# Fitting a helical minibinder to gluconokinase

The site on this gluconokinase from Verrucomicrobiota poses a problem of mixed chemistry. Acidic side chains line one part, arginines line another, and hydrophobic groups and exposed backbone lie among them. A binder has to negotiate all of these while paying the cost of stripping water from any polar group it buries.

Target sequence: MIIILMGVCGSGKSTVGRKLSERLNFKFIEGDSFHSDENIKKMSSGSPLTESDREPWLKTIRNEIDKNLSNDKNSVITCSALSKKSREILGIERCEVKLIYLHAKYSVLAGRLGRRKNHFMPSGLLESQFKALEEPGEKEAIYVDVDRNVSKIIGQIIKEI

Starting binder, 63 residues with two helices: MSEAQELELEFLREEFEILERIREAIERMERNGGDEAIVGRLYRRWFRMWKRAQERWFEVENQ

Predicted complex (target, then binder):
Amino acid sequence: MIIILMGVCGSGKSTVGRKLSERLNFKFIEGDSFHSDENIKKMSSGSPLTESDREPWLKTIRNEIDKNLSNDKNSVITCSALSKKSREILGIERCEVKLIYLHAKYSVLAGRLGRRKNHFMPSGLLESQFKALEEPGEKEAIYVDVDRNVSKIIGQIIKEI
Amino acid sequence: MSEAQELELEFLREEFEILERIREAIERMERNGGDEAIVGRLYRRWFRMWKRAQERWFEVENQ
Repeated sequence: MIIILMGVCGSGKSTVGRKLSERLNFKFIEGDSFHSDENIKKMSSGSPLTESDREPWLKTIRNEIDKNLSNDKNSVITCSALSKKSREILGIERCEVKLIYLHAKYSVLAGRLGRRKNHFMPSGLLESQFKALEEPGEKEAIYVDVDRNVSKIIGQIIKEI
Repeated sequence: MSEAQELELEFLREEFEILERIREAIERMERNGGDEAIVGRLYRRWFRMWKRAQERWFEVENQ
């Protein structure tokens, strides 16, 4: 089983992913670790990535998913996966792949980011991600509201996968 | 939010300030003709530290 945690920046993909993988005894794979040096530099300056910036990164993650499936390894993978095309590249339609959508309202995440002072996350970057977001259909993903404590988030995911 | 949680957030604010100073130093090194491989490794290290600080902030807010 491959679990993909999707969502915008600030939705808690890495925190939820680490705790979920520990609870399930699954391998944890941070999708952001596969970014090129160019993508990291661009994000460090506060600039959003383009589709062409993301495509090689997504293909690398897809290869990791396929490798784990061929080796019968269970994993939790974090990836923003905001667009329908991104999710197609990842191959979320496969029955062995479970997509979890870490959902939050823009106002909730923007409020949290505003309290985090200084160069942490430009509000323009969060806005650009919500503009890029094409929400998955309710039959394509398990919807999980992240405006809750982490233990409840993890408990829901474990119950519904 | 508890007093302990507020102190945790204060530590994290200090970490983000330090990380911003580090990012600016890496940028200066690059502008001054720093080696591309060294600059790349420093940006990757900065990015990992920044990601960890982000994760901890989410944990504190979602306790």

All structures and binding effects described here are predicted by computation rather than measured at the bench. Each variant is made from, and compared with, the best design so far, called the parent. Changes are always in the binder, and residues belong to the binder unless marked as the target's. Changes come in pairs, so neither can be credited alone.

## The middle of helix 2

What happens with Arg44 to Lys and Lys51 to Asn, both in helix 2?

Result: The variant comes out behind in the prediction. Arg44 forms a salt bridge with target Asp37, packs against target Ile40 and hydrogen-bonds to the backbone of target His35. Lysine keeps all but the backbone bond. Neutral Asn51 only grazes target Asp32, giving up salt bridges to it and target Glu30. Weaker pairing with this acidic patch is a plausible cause.

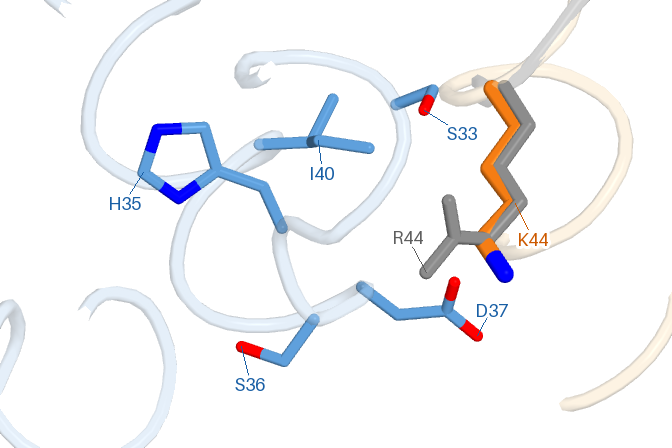
Arg44 to Lys near target His35, Asp37 and Ile40, with the old side chain gray, the new one orange and target residues blue. Only one of the repeated predictions is pictured each time, with dashes for its possible hydrogen bonds; a bond that most other predictions lack is treated as absent in the text.

How does Glu20 to Ser in helix 1 fare alongside Arg44 to Met?

Result: It falls far behind in the prediction. Ser20 still rests on target His119 and adds a bond to its backbone. Met44 retains the packing on target Ile40 but loses arginine's polar contacts, suggesting that a greasy chain alone serves this spot poorly.

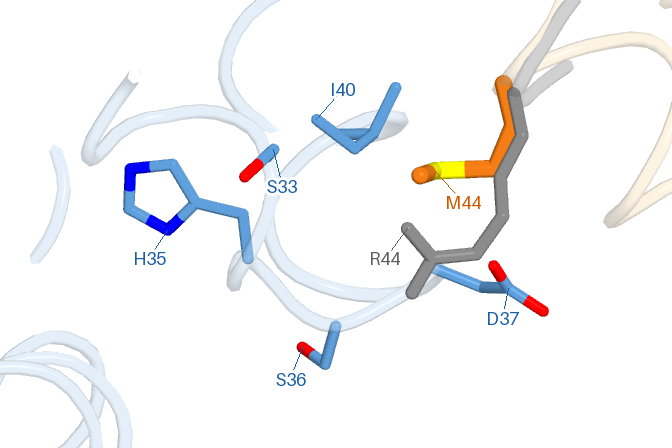
Arg44 to Met beside target His35, Asp37 and Ile40.

What about Arg13 to Lys in helix 1 with Arg44 to Trp?

Result: The prediction puts it level with the parent. Either residue at 13 merely brushes target Arg115. Trp44 lies against target Ser33, His35 and Ile40 and hydrogen-bonds to target Asp37. A broad ring bearing a hydrogen-bond donor can apparently stand in for arginine's charge.

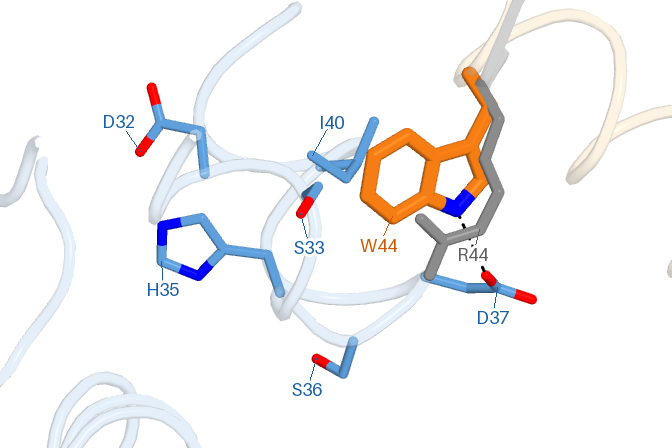
Arg44 to Trp among target Ser33, His35, Asp37 and Ile40.

## The rim and the end of helix 2

What follows from Glu30 to Tyr in helix 1 and Gln54 to Glu in helix 2?

Result: Predicted binding is about unchanged. Tyr30 stays against target Lys41 but forfeits the salt bridge. Glu54 turns a hydrogen bond with target Arg116 into a salt bridge and leaves target Phe120. The gains and losses may cancel.

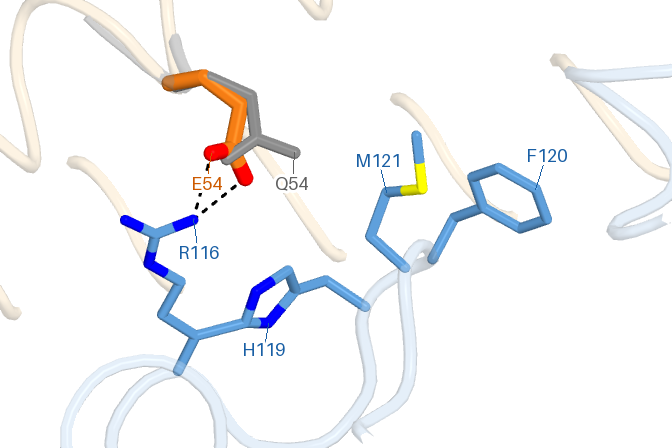
Gln54 to Glu near target Arg116 and Phe120.

How do Phe58 to Arg and Glu59 to Lys fare, late in helix 2?

Result: This variant lands far behind in the prediction, and no reliable binding pose emerges. In the parent, Phe58 nestles against target Ser11, Gly12, Thr15 and Val150, while Glu59 lies on target Thr15 and Lys19. Losing the ring and bringing positive charge to a basic region could both hurt, but there are no new contacts to test this against.

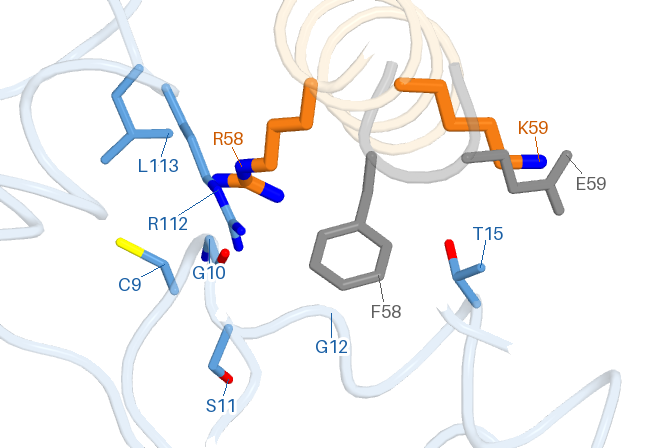
Phe58 to Arg and Glu59 to Lys, with target Ser11, Gly12, Thr15 and Arg112.

What do Glu30 to Asp and, in helix 2, Trp57 to Gln do?

Result: The pair comes out ahead in the prediction and is carried forward as the new parent. Shorter Asp30 preserves the salt bridge to target Lys41, and Gln57 packs on target Arg116 as tryptophan did. Phe58 picks up target Val146, while some packing elsewhere is lost. These contacts do not clearly explain the gain.

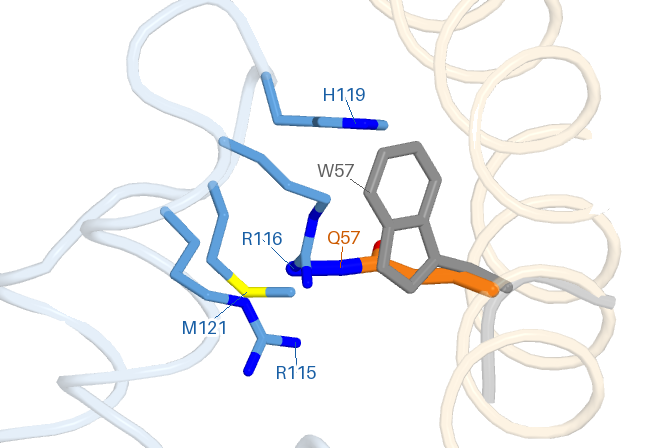
Trp57 to Gln next to target Arg115 and Arg116.

What happens at the tip of helix 2 with Glu61 to Ala and Asn62 to Glu?

Result: The variant trails its new parent in the prediction. Ala61 still touches target Arg112 but cannot form glutamate's salt bridge with target Arg115. Asn62 hydrogen-bonds to target Arg112 and the backbone of target Val146, Arg148 and Val150, whereas Glu62 only packs on target Asn149 and Val150. An amide both donates and accepts hydrogen bonds, which probably suits this loop better than a carboxylate.

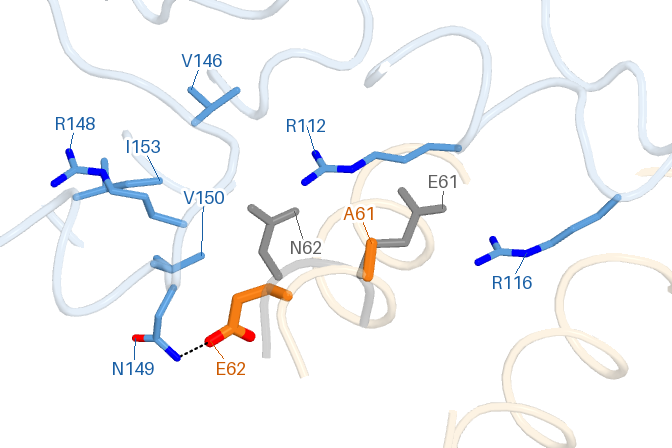
Asn62 to Glu and Glu61 to Ala near target Arg112, Val146, Arg148 and Val150.

## The central face of helix 2

What comes of reversing charges with Arg44 to Asp and Glu55 to Arg?

Result: The prediction places it far behind, in a different pose. Asp44 abandons target His35 and Asp37 for target Lys105, Tyr106 and Ser107. Position 55 leaves target Ser14, Thr15 and Arg18 to pair with target Glu135. In the original pose both new side chains would face like charges, which may drive the move.

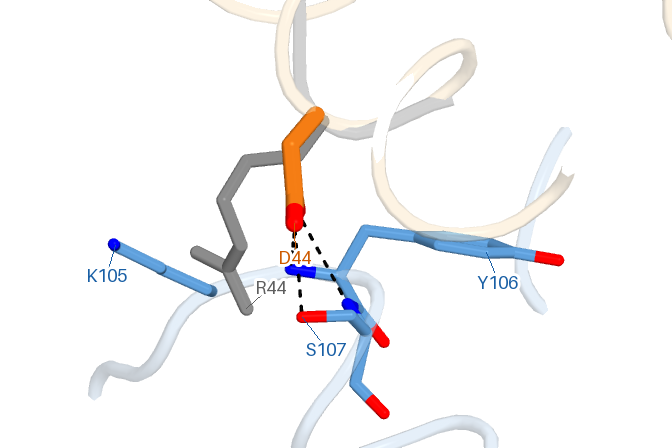
Arg44 to Asp with target Lys105, Tyr106 and Ser107, the old binder laid onto the new pose.

And Arg44 to Glu with Lys51 to Phe?

Result: It too finishes far behind in the prediction, which finds no dependable pose. The changes remove the positive partners of target Asp37 and Asp32. An acid and a hydrophobic ring are presumably poor company for those carboxylates.

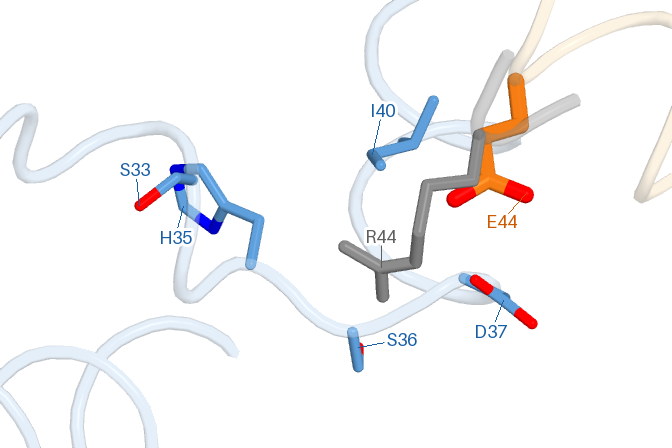
Arg44 to Glu near target His35, Asp37 and Ile40.

How do Phe47 to Tyr and Arg52 to Lys compare with the parent?

Result: The two designs are roughly even in the prediction. Tyr47 keeps the ring's packing on target Asp32, Ile40 and Met43 and adds a hydrogen bond to that aspartate, perhaps only repaying the cost of burying a hydroxyl. Neither residue at 52 makes lasting contact.

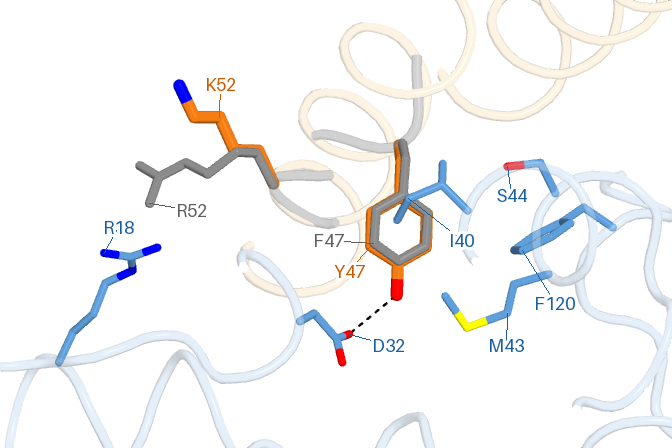
Phe47 to Tyr and Arg52 to Lys, with target Arg18, Asp32, Ile40 and Met43.

What is the effect of Arg23 to Leu in helix 1 with Lys51 to Arg?

Result: The prediction barely moves. Leu23 packs on target Ser44 and Phe120, where arginine only skimmed the surface. Arg51 shifts the salt bridge from target Asp32 to target Glu30, while Arg44 loses its backbone bond to target His35. Either positive side chain seems acceptable at 51.

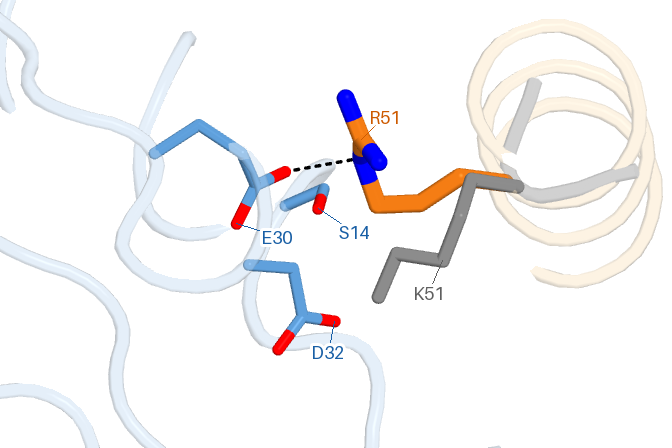
Lys51 to Arg beside target Glu30 and Asp32.

## The binder's two ends

What happens with Leu9 to Glu, early in helix 1, and Glu59 to Pro?

Result: The variant slips behind in the prediction, and the pose shifts. Leu9 has no steady contact, but Glu9 gains a salt bridge to target Arg116, packing on target Lys117 and a backbone bond to target Asn118. Meanwhile Pro59 and Glu55 both come off target Thr15. Proline lacks the backbone NH that a helix uses, so distortion may outweigh the new contacts.

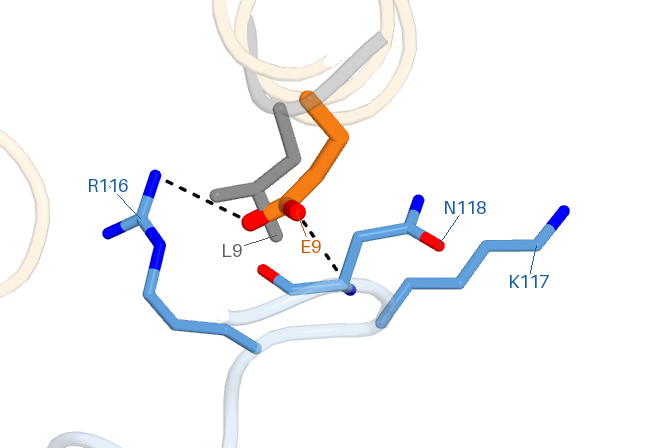
Leu9 to Glu with target Arg116, Lys117 and Asn118, the old binder laid onto the new pose.

How do Glu61 to Gln and Asn62 to Tyr fare?

Result: They come out behind in the prediction. Gln61 loses the bridge to target Arg115 and hardly reaches target Arg112. Tyr62 packs on and bonds to that Arg112, but the bonds to the target's loop backbone vanish. Both variants that replace Asn62 lose these bonds, although both also alter position 61.

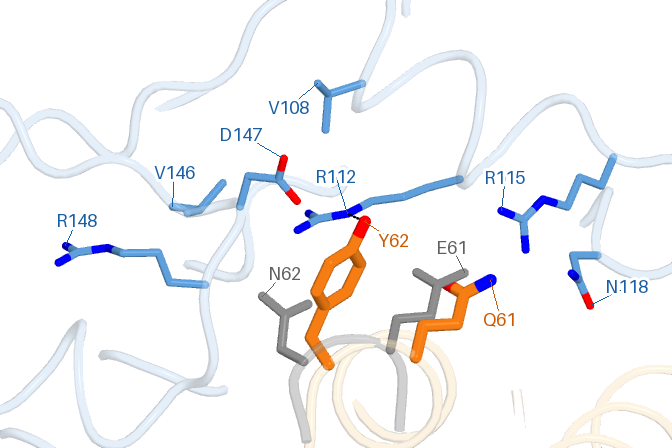
Asn62 to Tyr and Glu61 to Gln near target Arg112, Arg115, Val146 and Arg148.

What about Glu55 to Ser with Glu61 to Tyr?

Result: This variant moves ahead in the prediction and becomes the parent. Small Ser55 barely meets target Ser14 and Thr15 and gives up the salt bridge to target Arg18. Tyr61 packs on target Arg112 and hydrogen-bonds to target Arg115 in place of a salt bridge. Aromatic rings pair well with arginine, and removing Glu55 may ease repulsion from nearby target Glu30. Either could contribute.

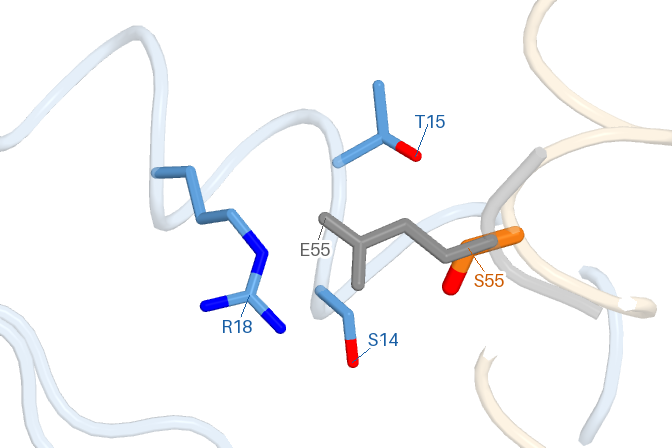
Glu55 to Ser beside target Ser14, Thr15 and Arg18.

## The aromatic edge of helix 2

What do Tyr43 to Phe and Trp46 to Phe do together?

Result: The variant drops far behind in the prediction. Phe43 still packs on target Lys41 and Ser44, and Phe46 on that same serine, so local contacts explain little. Helix 1 changes its contacts around target Phe120, and Asp30 loses its bridge to target Lys41, hinting at a less favorable seating.

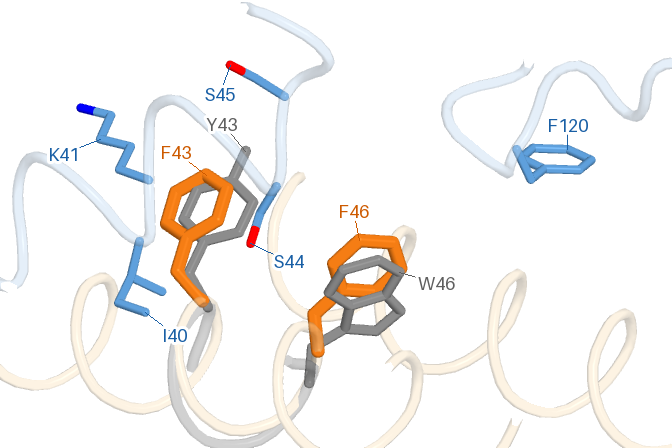
Tyr43 to Phe and Trp46 to Phe near target Lys41, Ser44 and Phe120.

How does Tyr43 to Phe fare with Arg13 to Asp?

Result: It draws level with the parent in the prediction. Phe43 preserves tyrosine's packing, while Asp13 trades a glancing contact with target Arg115 for a salt bridge to target Arg116. This casts suspicion on Trp46 to Phe in the previous variant, though Asp13 could be masking a cost at 43.

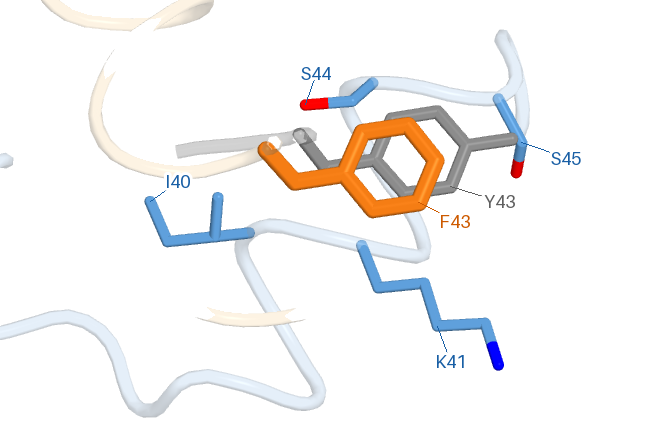
Tyr43 to Phe beside target Lys41 and Ser44.

## What this target wants

The best design overall carries Glu30 to Asp, Glu55 to Ser, Trp57 to Gln and Glu61 to Tyr. It comes out ahead of the start in the prediction, with a confidently modelled interface.

Final sequence: MSEAQELELEFLREEFEILERIREAIERMDRNGGDEAIVGRLYRRWFRMWKRAQSRQFEVYNQ

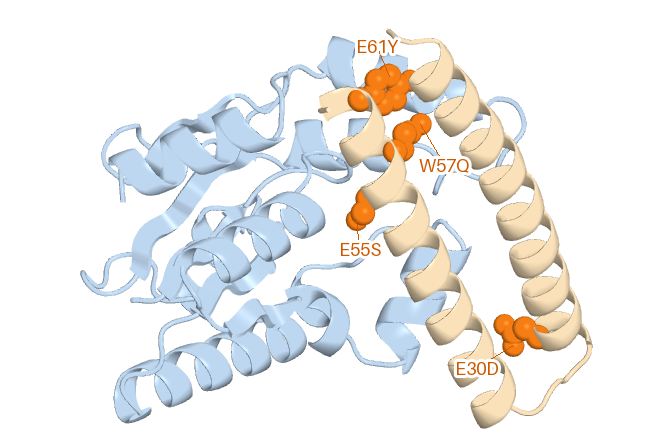
The whole final complex, with the target pale blue, the binder pale orange and side chains that differ from the start as orange spheres.

Helix 2 carries most of the interface. Facing the target's acidic patch, the predictions favor a large hydrogen-bond donor at 44, Arg or Trp, and a positive Lys or Arg at 51. Around them they favor keeping the rings: Tyr or Phe at 43, Trp at 46, and Phe or Tyr at 47. Trp50 packs on target Cys9 and Met121 but is untested.

Toward the tip, the predictions favor Phe58 against the target's Gly12 loop and Val150, and Asn62 for its bonds to the target's backbone. Ser55 with Tyr61, and Asp30 with Gln57, are favored as pairs. Helix 1 appears more tolerant at 13, 23 and 30.

The predictions argue against acids or methionine at 44, loss of the positive charge at 51, arginine at 55, positive charges at 58 and 59, proline at 59, a smaller ring at 46, and replacing Asn62. Each warning rests on paired changes. An added salt bridge does not by itself promise better predicted binding, and keeping the binder well seated appears to matter more.